# Mutating a nanobody against a Xanthocytophaga alpha/beta hydrolase

The surface covered by the binder combined several strands, a short helical segment and loops, with both hydrophobic and polar side chains. It belonged to an alpha/beta hydrolase from Xanthocytophaga, of which the sequence may be a single domain. Every structure and outcome here was computed, and none was measured in an assay.

Target: MKTKTLLQAIVLFLIVTKLYSQDLTGQWNGSLQIQGKPLRIVFHVTKINNEYKTTLDSPDQNAAGLLVTTTSFHYPNVKFEITDLGMVYEGSMSSEGITGKWLQSGTAFFLSLVKNTDILQKAIK

Starting nanobody: QVQLQESGGGLVQAGGSLRLSCAASGNISSIPFMGWYRQAPGKEREFVAGIRRSGSTEYADSVKGRFTISRDNAKNTVYLQMNSLKPEDTAVYYCAVIQLPSATGIFFYVYWGQGTQVTVSS

Numbering runs sequentially along each chain rather than by an antibody scheme. Residues are the binder's unless assigned to the target. Each step mutated the best design so far, called the reference. The first reference was the starting nanobody, which the model could not place confidently on the target.

## Step 1: Arginine in place of Pro32, methionine in place of Phe33, threonine in place of Ile106, isoleucine in place of Phe108

This variant's predicted affinity sank below the reference. The mutations removed two aromatic rings and added polarity to the binding loops CDR1 and CDR3. Neither design had a reliable pose, so contacts could not explain the drop.

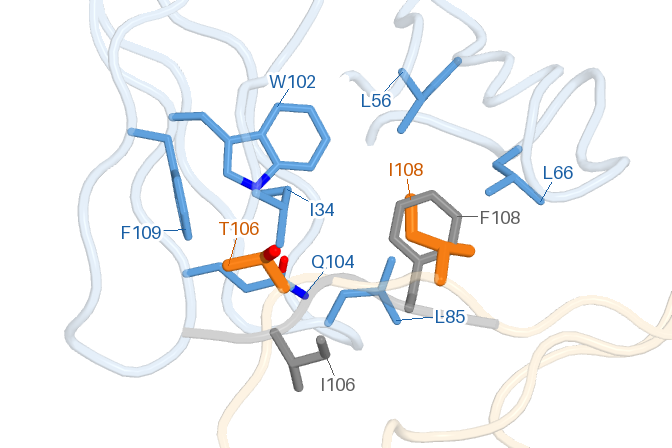
Isoleucine in place of Phe108 and threonine in place of Ile106 near target Ile34, Leu85 and Trp102, with old side chains gray, new ones orange and target residues blue. Dashes in these pictures mark polar contacts in a single prediction; the text follows the consensus of the predictions, so the two can differ.

## Step 2: Leucine in place of Pro101, aspartate in place of Gly105, threonine in place of Phe107

The predicted consequence was weakened binding. Exchanging a rigid proline and a flexible glycine may have reshaped CDR3, but no dependable pose showed this.

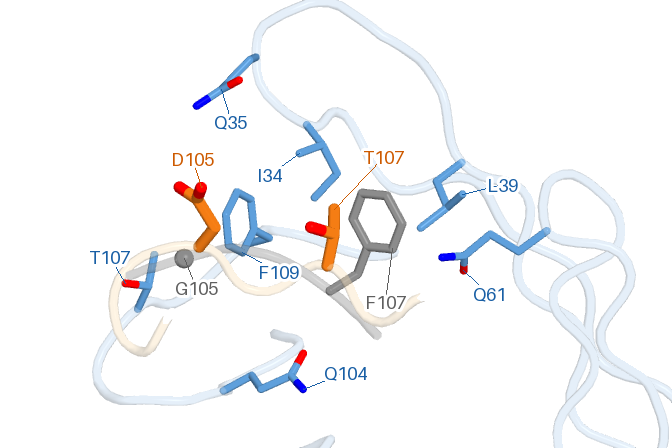
Threonine in place of Phe107 and aspartate in place of Gly105, with target Ile34, Leu39 and Gln61.

## Step 3: Valine in place of Pro32, leucine in place of Phe33, threonine in place of Arg52, isoleucine in place of Leu100

Given these mutations, the model expected diminished binding. They touched all three loops and removed a positive charge from CDR2. Placement remained uncertain, as did the cause.

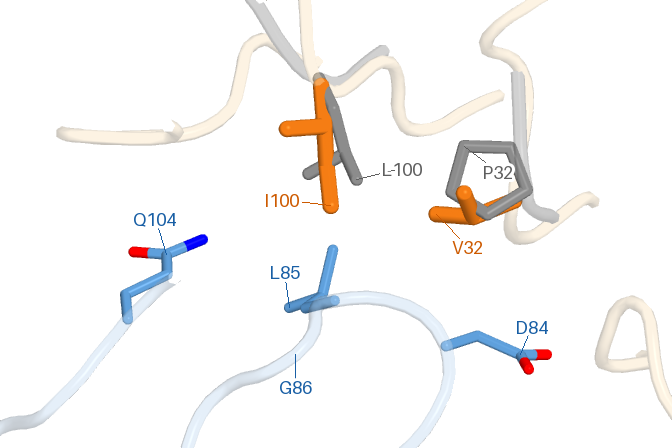
Isoleucine in place of Leu100 and valine in place of Pro32, with target Asp84 and Leu85.

## Step 4: Valine in place of Phe33, lysine in place of Arg52, isoleucine in place of Glu58, leucine in place of Phe108

Relative to the reference, predicted binding deteriorated. Two aromatics shrank and CDR2 lost an acid, with no trustworthy contacts to interpret.

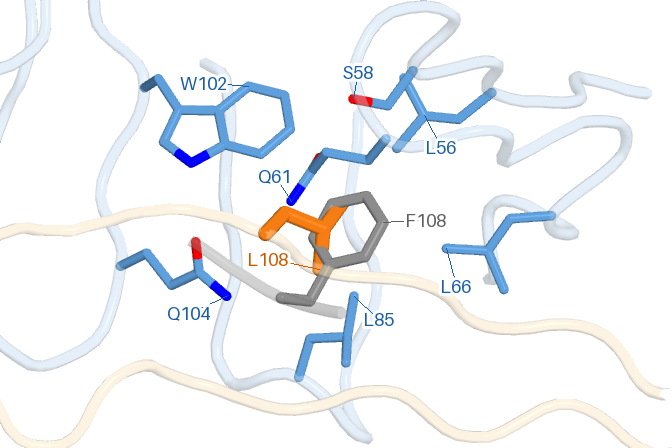
Leucine in place of Phe108, with target Gln61, Leu85 and Trp102.

## Step 5: Aspartate in place of Ser54, asparagine in place of Glu58, proline in place of Leu100, leucine in place of Phe108

With this variant, binding was expected to decrease. CDR2's negative charge moved and CDR3 lost hydrophobic bulk, but the pose stayed unresolved.

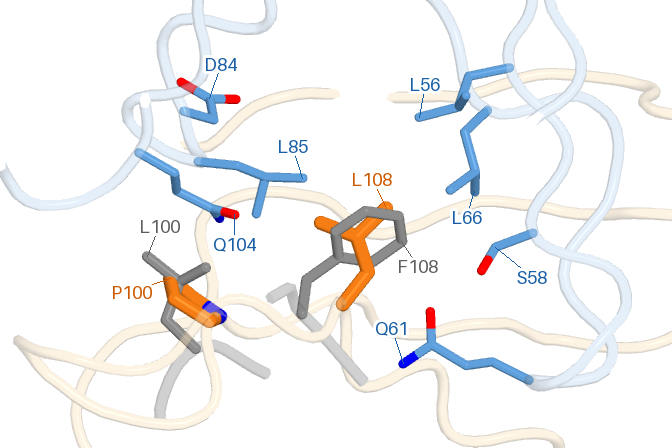
Leucine in place of Phe108 and proline in place of Leu100, with target Gln61, Asp84 and Leu85.

## Step 6: Alanine in place of Pro32, asparagine in place of Glu58, serine in place of Ala103, serine in place of Phe107

Predicted affinity fell below the reference, still the starting nanobody. These small or neutral polar replacements across the three loops produced no credible interface to examine.

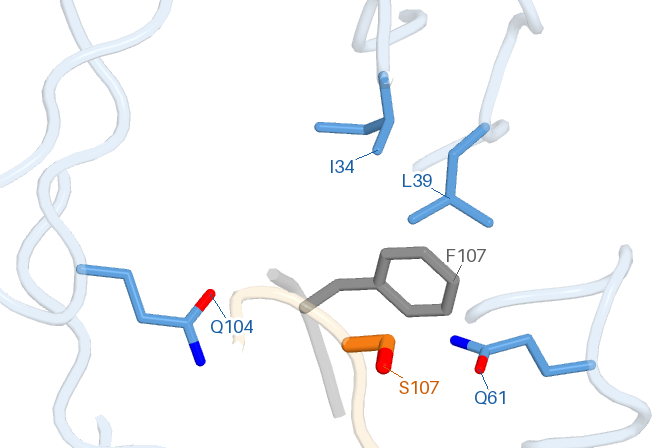
Serine in place of Phe107, with target Ile34, Leu39 and Gln61.

## Step 7: Leucine in place of Pro32, arginine in place of Glu58, threonine in place of Phe107, arginine in place of Tyr109

The predicted consequence was greatly strengthened binding, and this variant became the reference. A confident pose appeared. Arg58 in CDR2 formed a salt bridge with target Asp84 and lay against target Leu67 and Thr69, while Leu32 rested on target Leu85. Thr107 and Arg109 only grazed the surface, both near target Gln61.

Charge reversal was a plausible contributor, since glutamate would repel Asp84 and the earlier variants with neutral residues at 58 had not helped. No mutation was isolated, however.

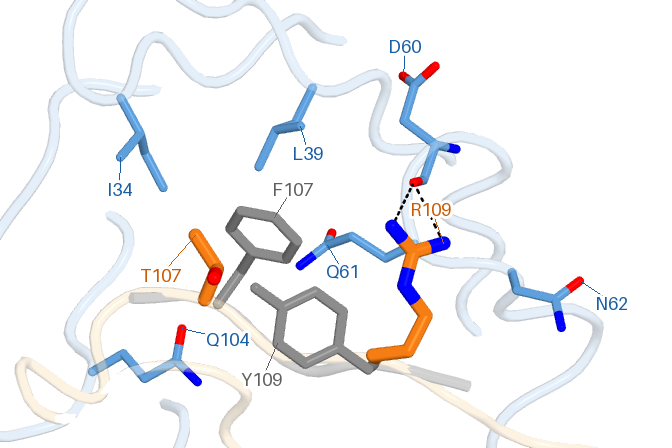
Threonine in place of Phe107 and arginine in place of Tyr109, with target Leu39, Asp60, Gln61 and Asn62.

## Step 8: Tyrosine in place of Thr104, phenylalanine in place of Thr107, leucine in place of Phe108, phenylalanine in place of Arg109

Given this CDR3, the model expected sharply diminished binding, and the pose dissolved. Phe108 had nestled against target Gln61, Ala63, Leu85 and Trp102, its backbone hydrogen-bonding to Gln61. Leucine may have filled that space poorly, or three new rings at positions with little contact may have crowded the loop.

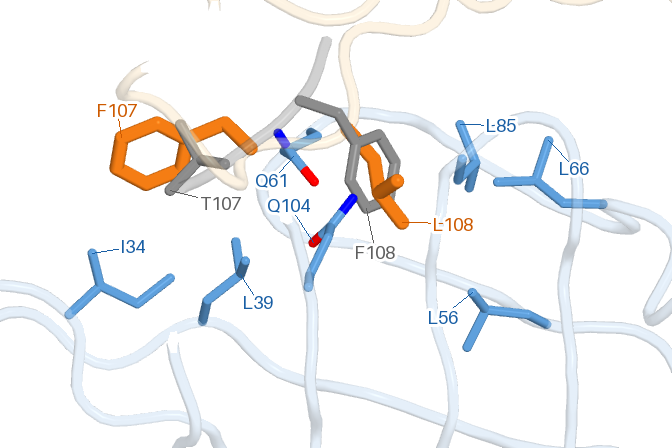
Leucine in place of Phe108 and phenylalanine in place of Thr107, with target Leu39, Gln61 and Leu85.

## Step 9: Histidine in place of Phe33, tyrosine in place of Thr107, arginine in place of Phe108, histidine in place of Arg109

Predicted binding deteriorated severely, leaving no reliable placement. Phe33 had leaned on target Asp84. Arginine at 108 would bring charge into a largely hydrophobic site, a likely but unproven cost.

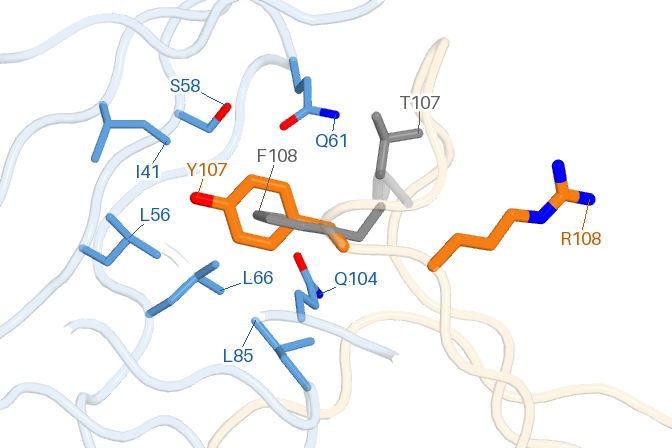
Arginine in place of Phe108 and tyrosine in place of Thr107, with target Gln61, Leu66 and Leu85.

## Step 10: Methionine in place of Ile98, leucine in place of Thr107, asparagine in place of Phe108, asparagine in place of Val110

Binding was expected to decrease steeply, and the pose was lost. Ile98 had touched target Leu85. Val110 had packed against target Asn62, Ala63 and Leu66, with backbone hydrogen bonds to target Gln61 and Asn62. Asparagines at 108 and 110 probably could not replace the nonpolar packing.

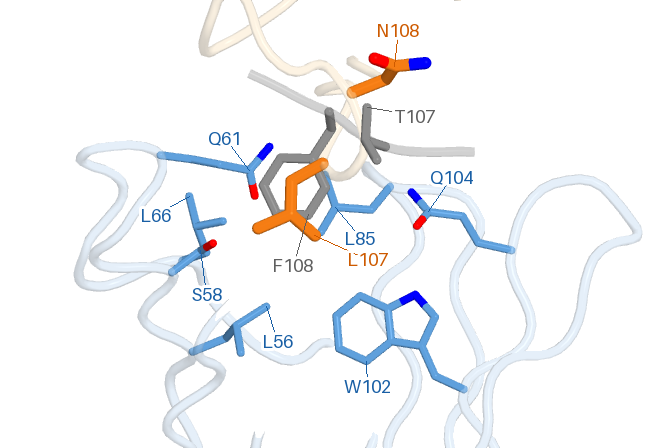
Asparagine in place of Phe108 and leucine in place of Thr107, with target Leu66, Leu85 and Trp102.

## Step 11: Aspartate in place of Leu32, lysine in place of Arg52, aspartate in place of Gly105

Predicted affinity rose above the reference, and all three mutations were carried forward. Arg52 had touched and hydrogen-bonded to target Thr83. Lys52 bonded to that residue's backbone and lay against target Asp84, where a positive charge seemed suitable.

Neither aspartate made steady contact, so Leu32's packing on target Leu85 and Gly105's backbone bond to target Ser105 disappeared. Elsewhere, Leu100 gained contact with target Leu85, Pro101 with target Met87, and Ile106 with target Gln35. Arg58 left target Leu67, and Ile106 left target Phe109. The gain may have reflected this resettling of CDR3.

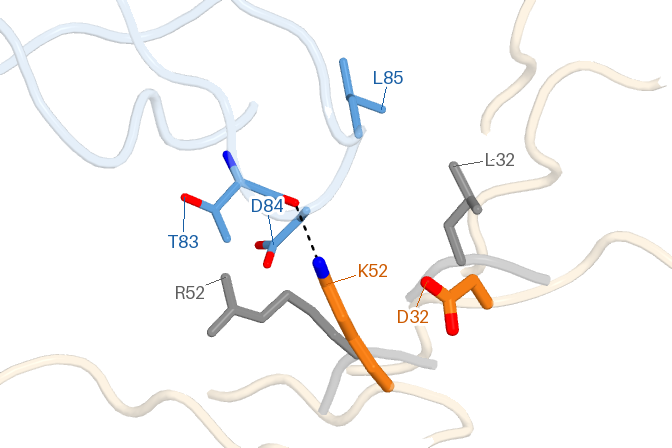
Lysine in place of Arg52 and aspartate in place of Leu32, with target Thr83, Asp84 and Leu85.

## Step 12: Alanine in place of Ile106, leucine in place of Phe108, isoleucine in place of Tyr111

The predicted consequence was greatly weakened binding, without a dependable pose. Ile106 had covered target Ile34 and Gln35, and Phe108 now also reached target Met87, whereas Tyr111 merely brushed target Asn62. Shrinking two packing residues together probably cost too much hydrophobic contact.

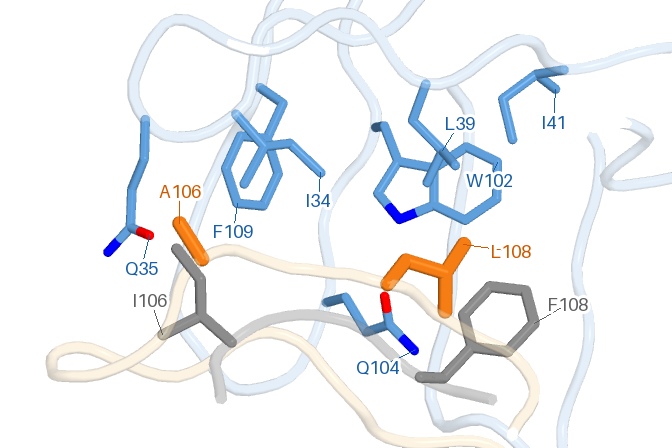
Leucine in place of Phe108 and alanine in place of Ile106, with target Ile34, Gln35 and Trp102.

## Step 13: Arginine in place of Lys52, asparagine in place of Arg58, proline in place of Ser102

Given these mutations, the model expected much diminished binding and could no longer place the nanobody confidently. Arg52 had supported a pose earlier, so suspicion fell on asparagine, which could not keep the salt bridge to target Asp84. Ser102 had no stable contact, though proline could have distorted CDR3.

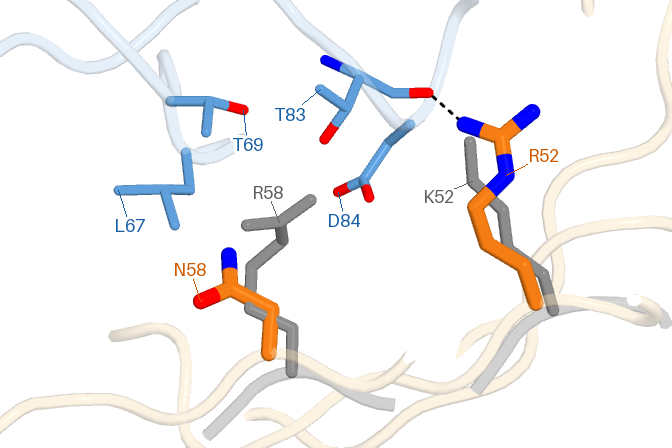
Arginine in place of Lys52 and asparagine in place of Arg58, with target Thr83 and Asp84.

## Step 14: Tyrosine in place of Phe33, valine in place of Ile98, lysine in place of Arg109

Predicted binding deteriorated sharply and the pose vanished, although each mutation was conservative. Tyrosine added a hydroxyl to the ring beside target Asp84, and valine shortened the side chain on target Leu85. Arg109 had only skimmed target Asp60 and Gln61. These contacts did not readily explain so large a loss.

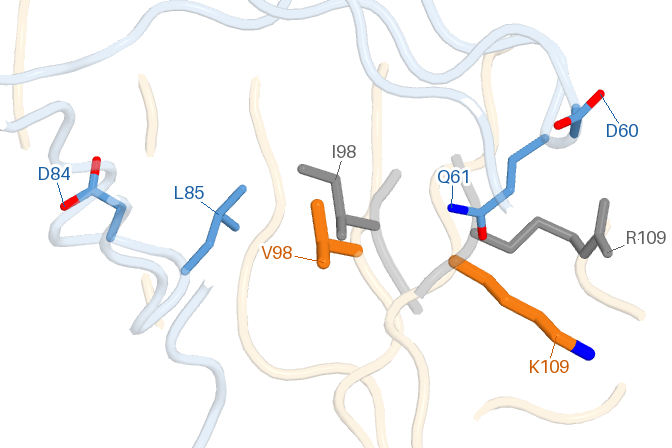
Valine in place of Ile98 and lysine in place of Arg109, with target Asp60, Gln61 and Leu85.

## Step 15: Histidine in place of Phe33, lysine in place of Arg58, phenylalanine in place of Ile98, glutamate in place of Leu100

Binding was expected to decrease greatly, with no credible pose. Ile98 and Leu100 had both packed on target Leu85, where a bulkier ring and an acid probably fitted badly. Histidine and lysine also altered two partners of target Asp84, so the cause stayed unresolved.

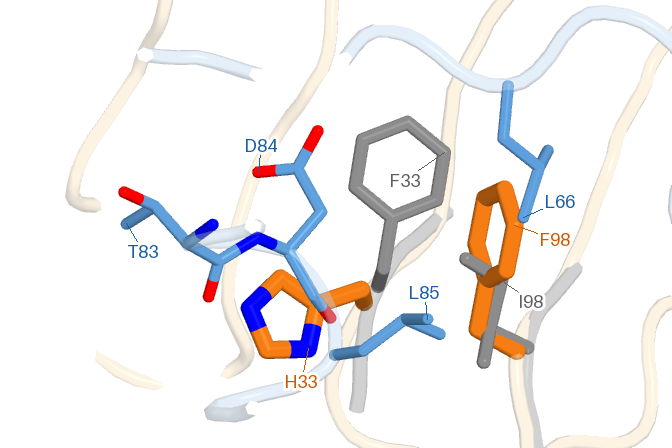
Phenylalanine in place of Ile98 and histidine in place of Phe33, laid onto the earlier design's pose, with target Asp84 and Leu85.

## What the predictions favored on this target

The best design came from step 11 and was predicted to bind far better than the start, with a confident interface. It carried the new residues Asp32, Lys52, Arg58, Asp105, Thr107 and Arg109.

Final nanobody: QVQLQESGGGLVQAGGSLRLSCAASGNISSIDFMGWYRQAPGKEREFVAGIKRSGSTRYADSVKGRFTISRDNAKNTVYLQMNSLKPEDTAVYYCAVIQLPSATDITFRVYWGQGTQVTVSS

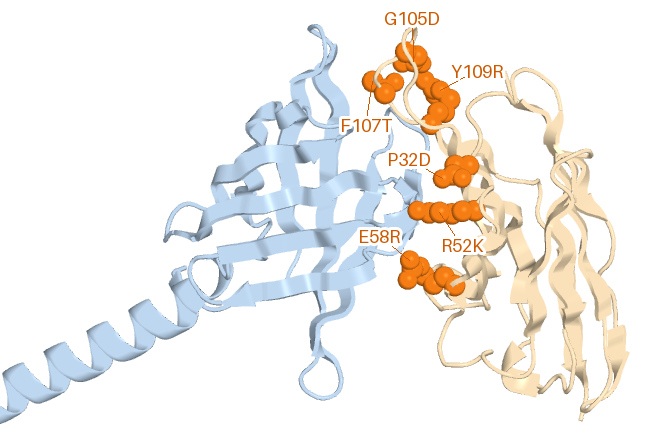
The final complex, with the target pale blue, the binder pale orange and side chains that differ from the start as orange spheres.

The predictions favored positive side chains in CDR2, Lys52 and Arg58, around target Thr83 and Asp84, with Phe33's ring alongside. They favored hydrophobic CDR3 residues: Ile98, Leu100 and Phe108 on target Leu85, Pro101 on target Met87, and Ile106 on target Ile34, joined there by the small Thr107.

Backbone hydrogen bonds from Phe108 and Val110 held the target loop at Gln61 and Asn62. Val110 and framework Tyr37 and Trp112 covered target Leu66, while framework Phe47 met target Leu67. These framework residues were never varied.

The changes to avoid were replacing Phe108, Phe33 or Ile98, losing arginine at 58, and putting small or polar residues at CDR3's packing positions. Every variant that did so fared worse in prediction, though mutations always came in groups, so each single-position preference remained an inference.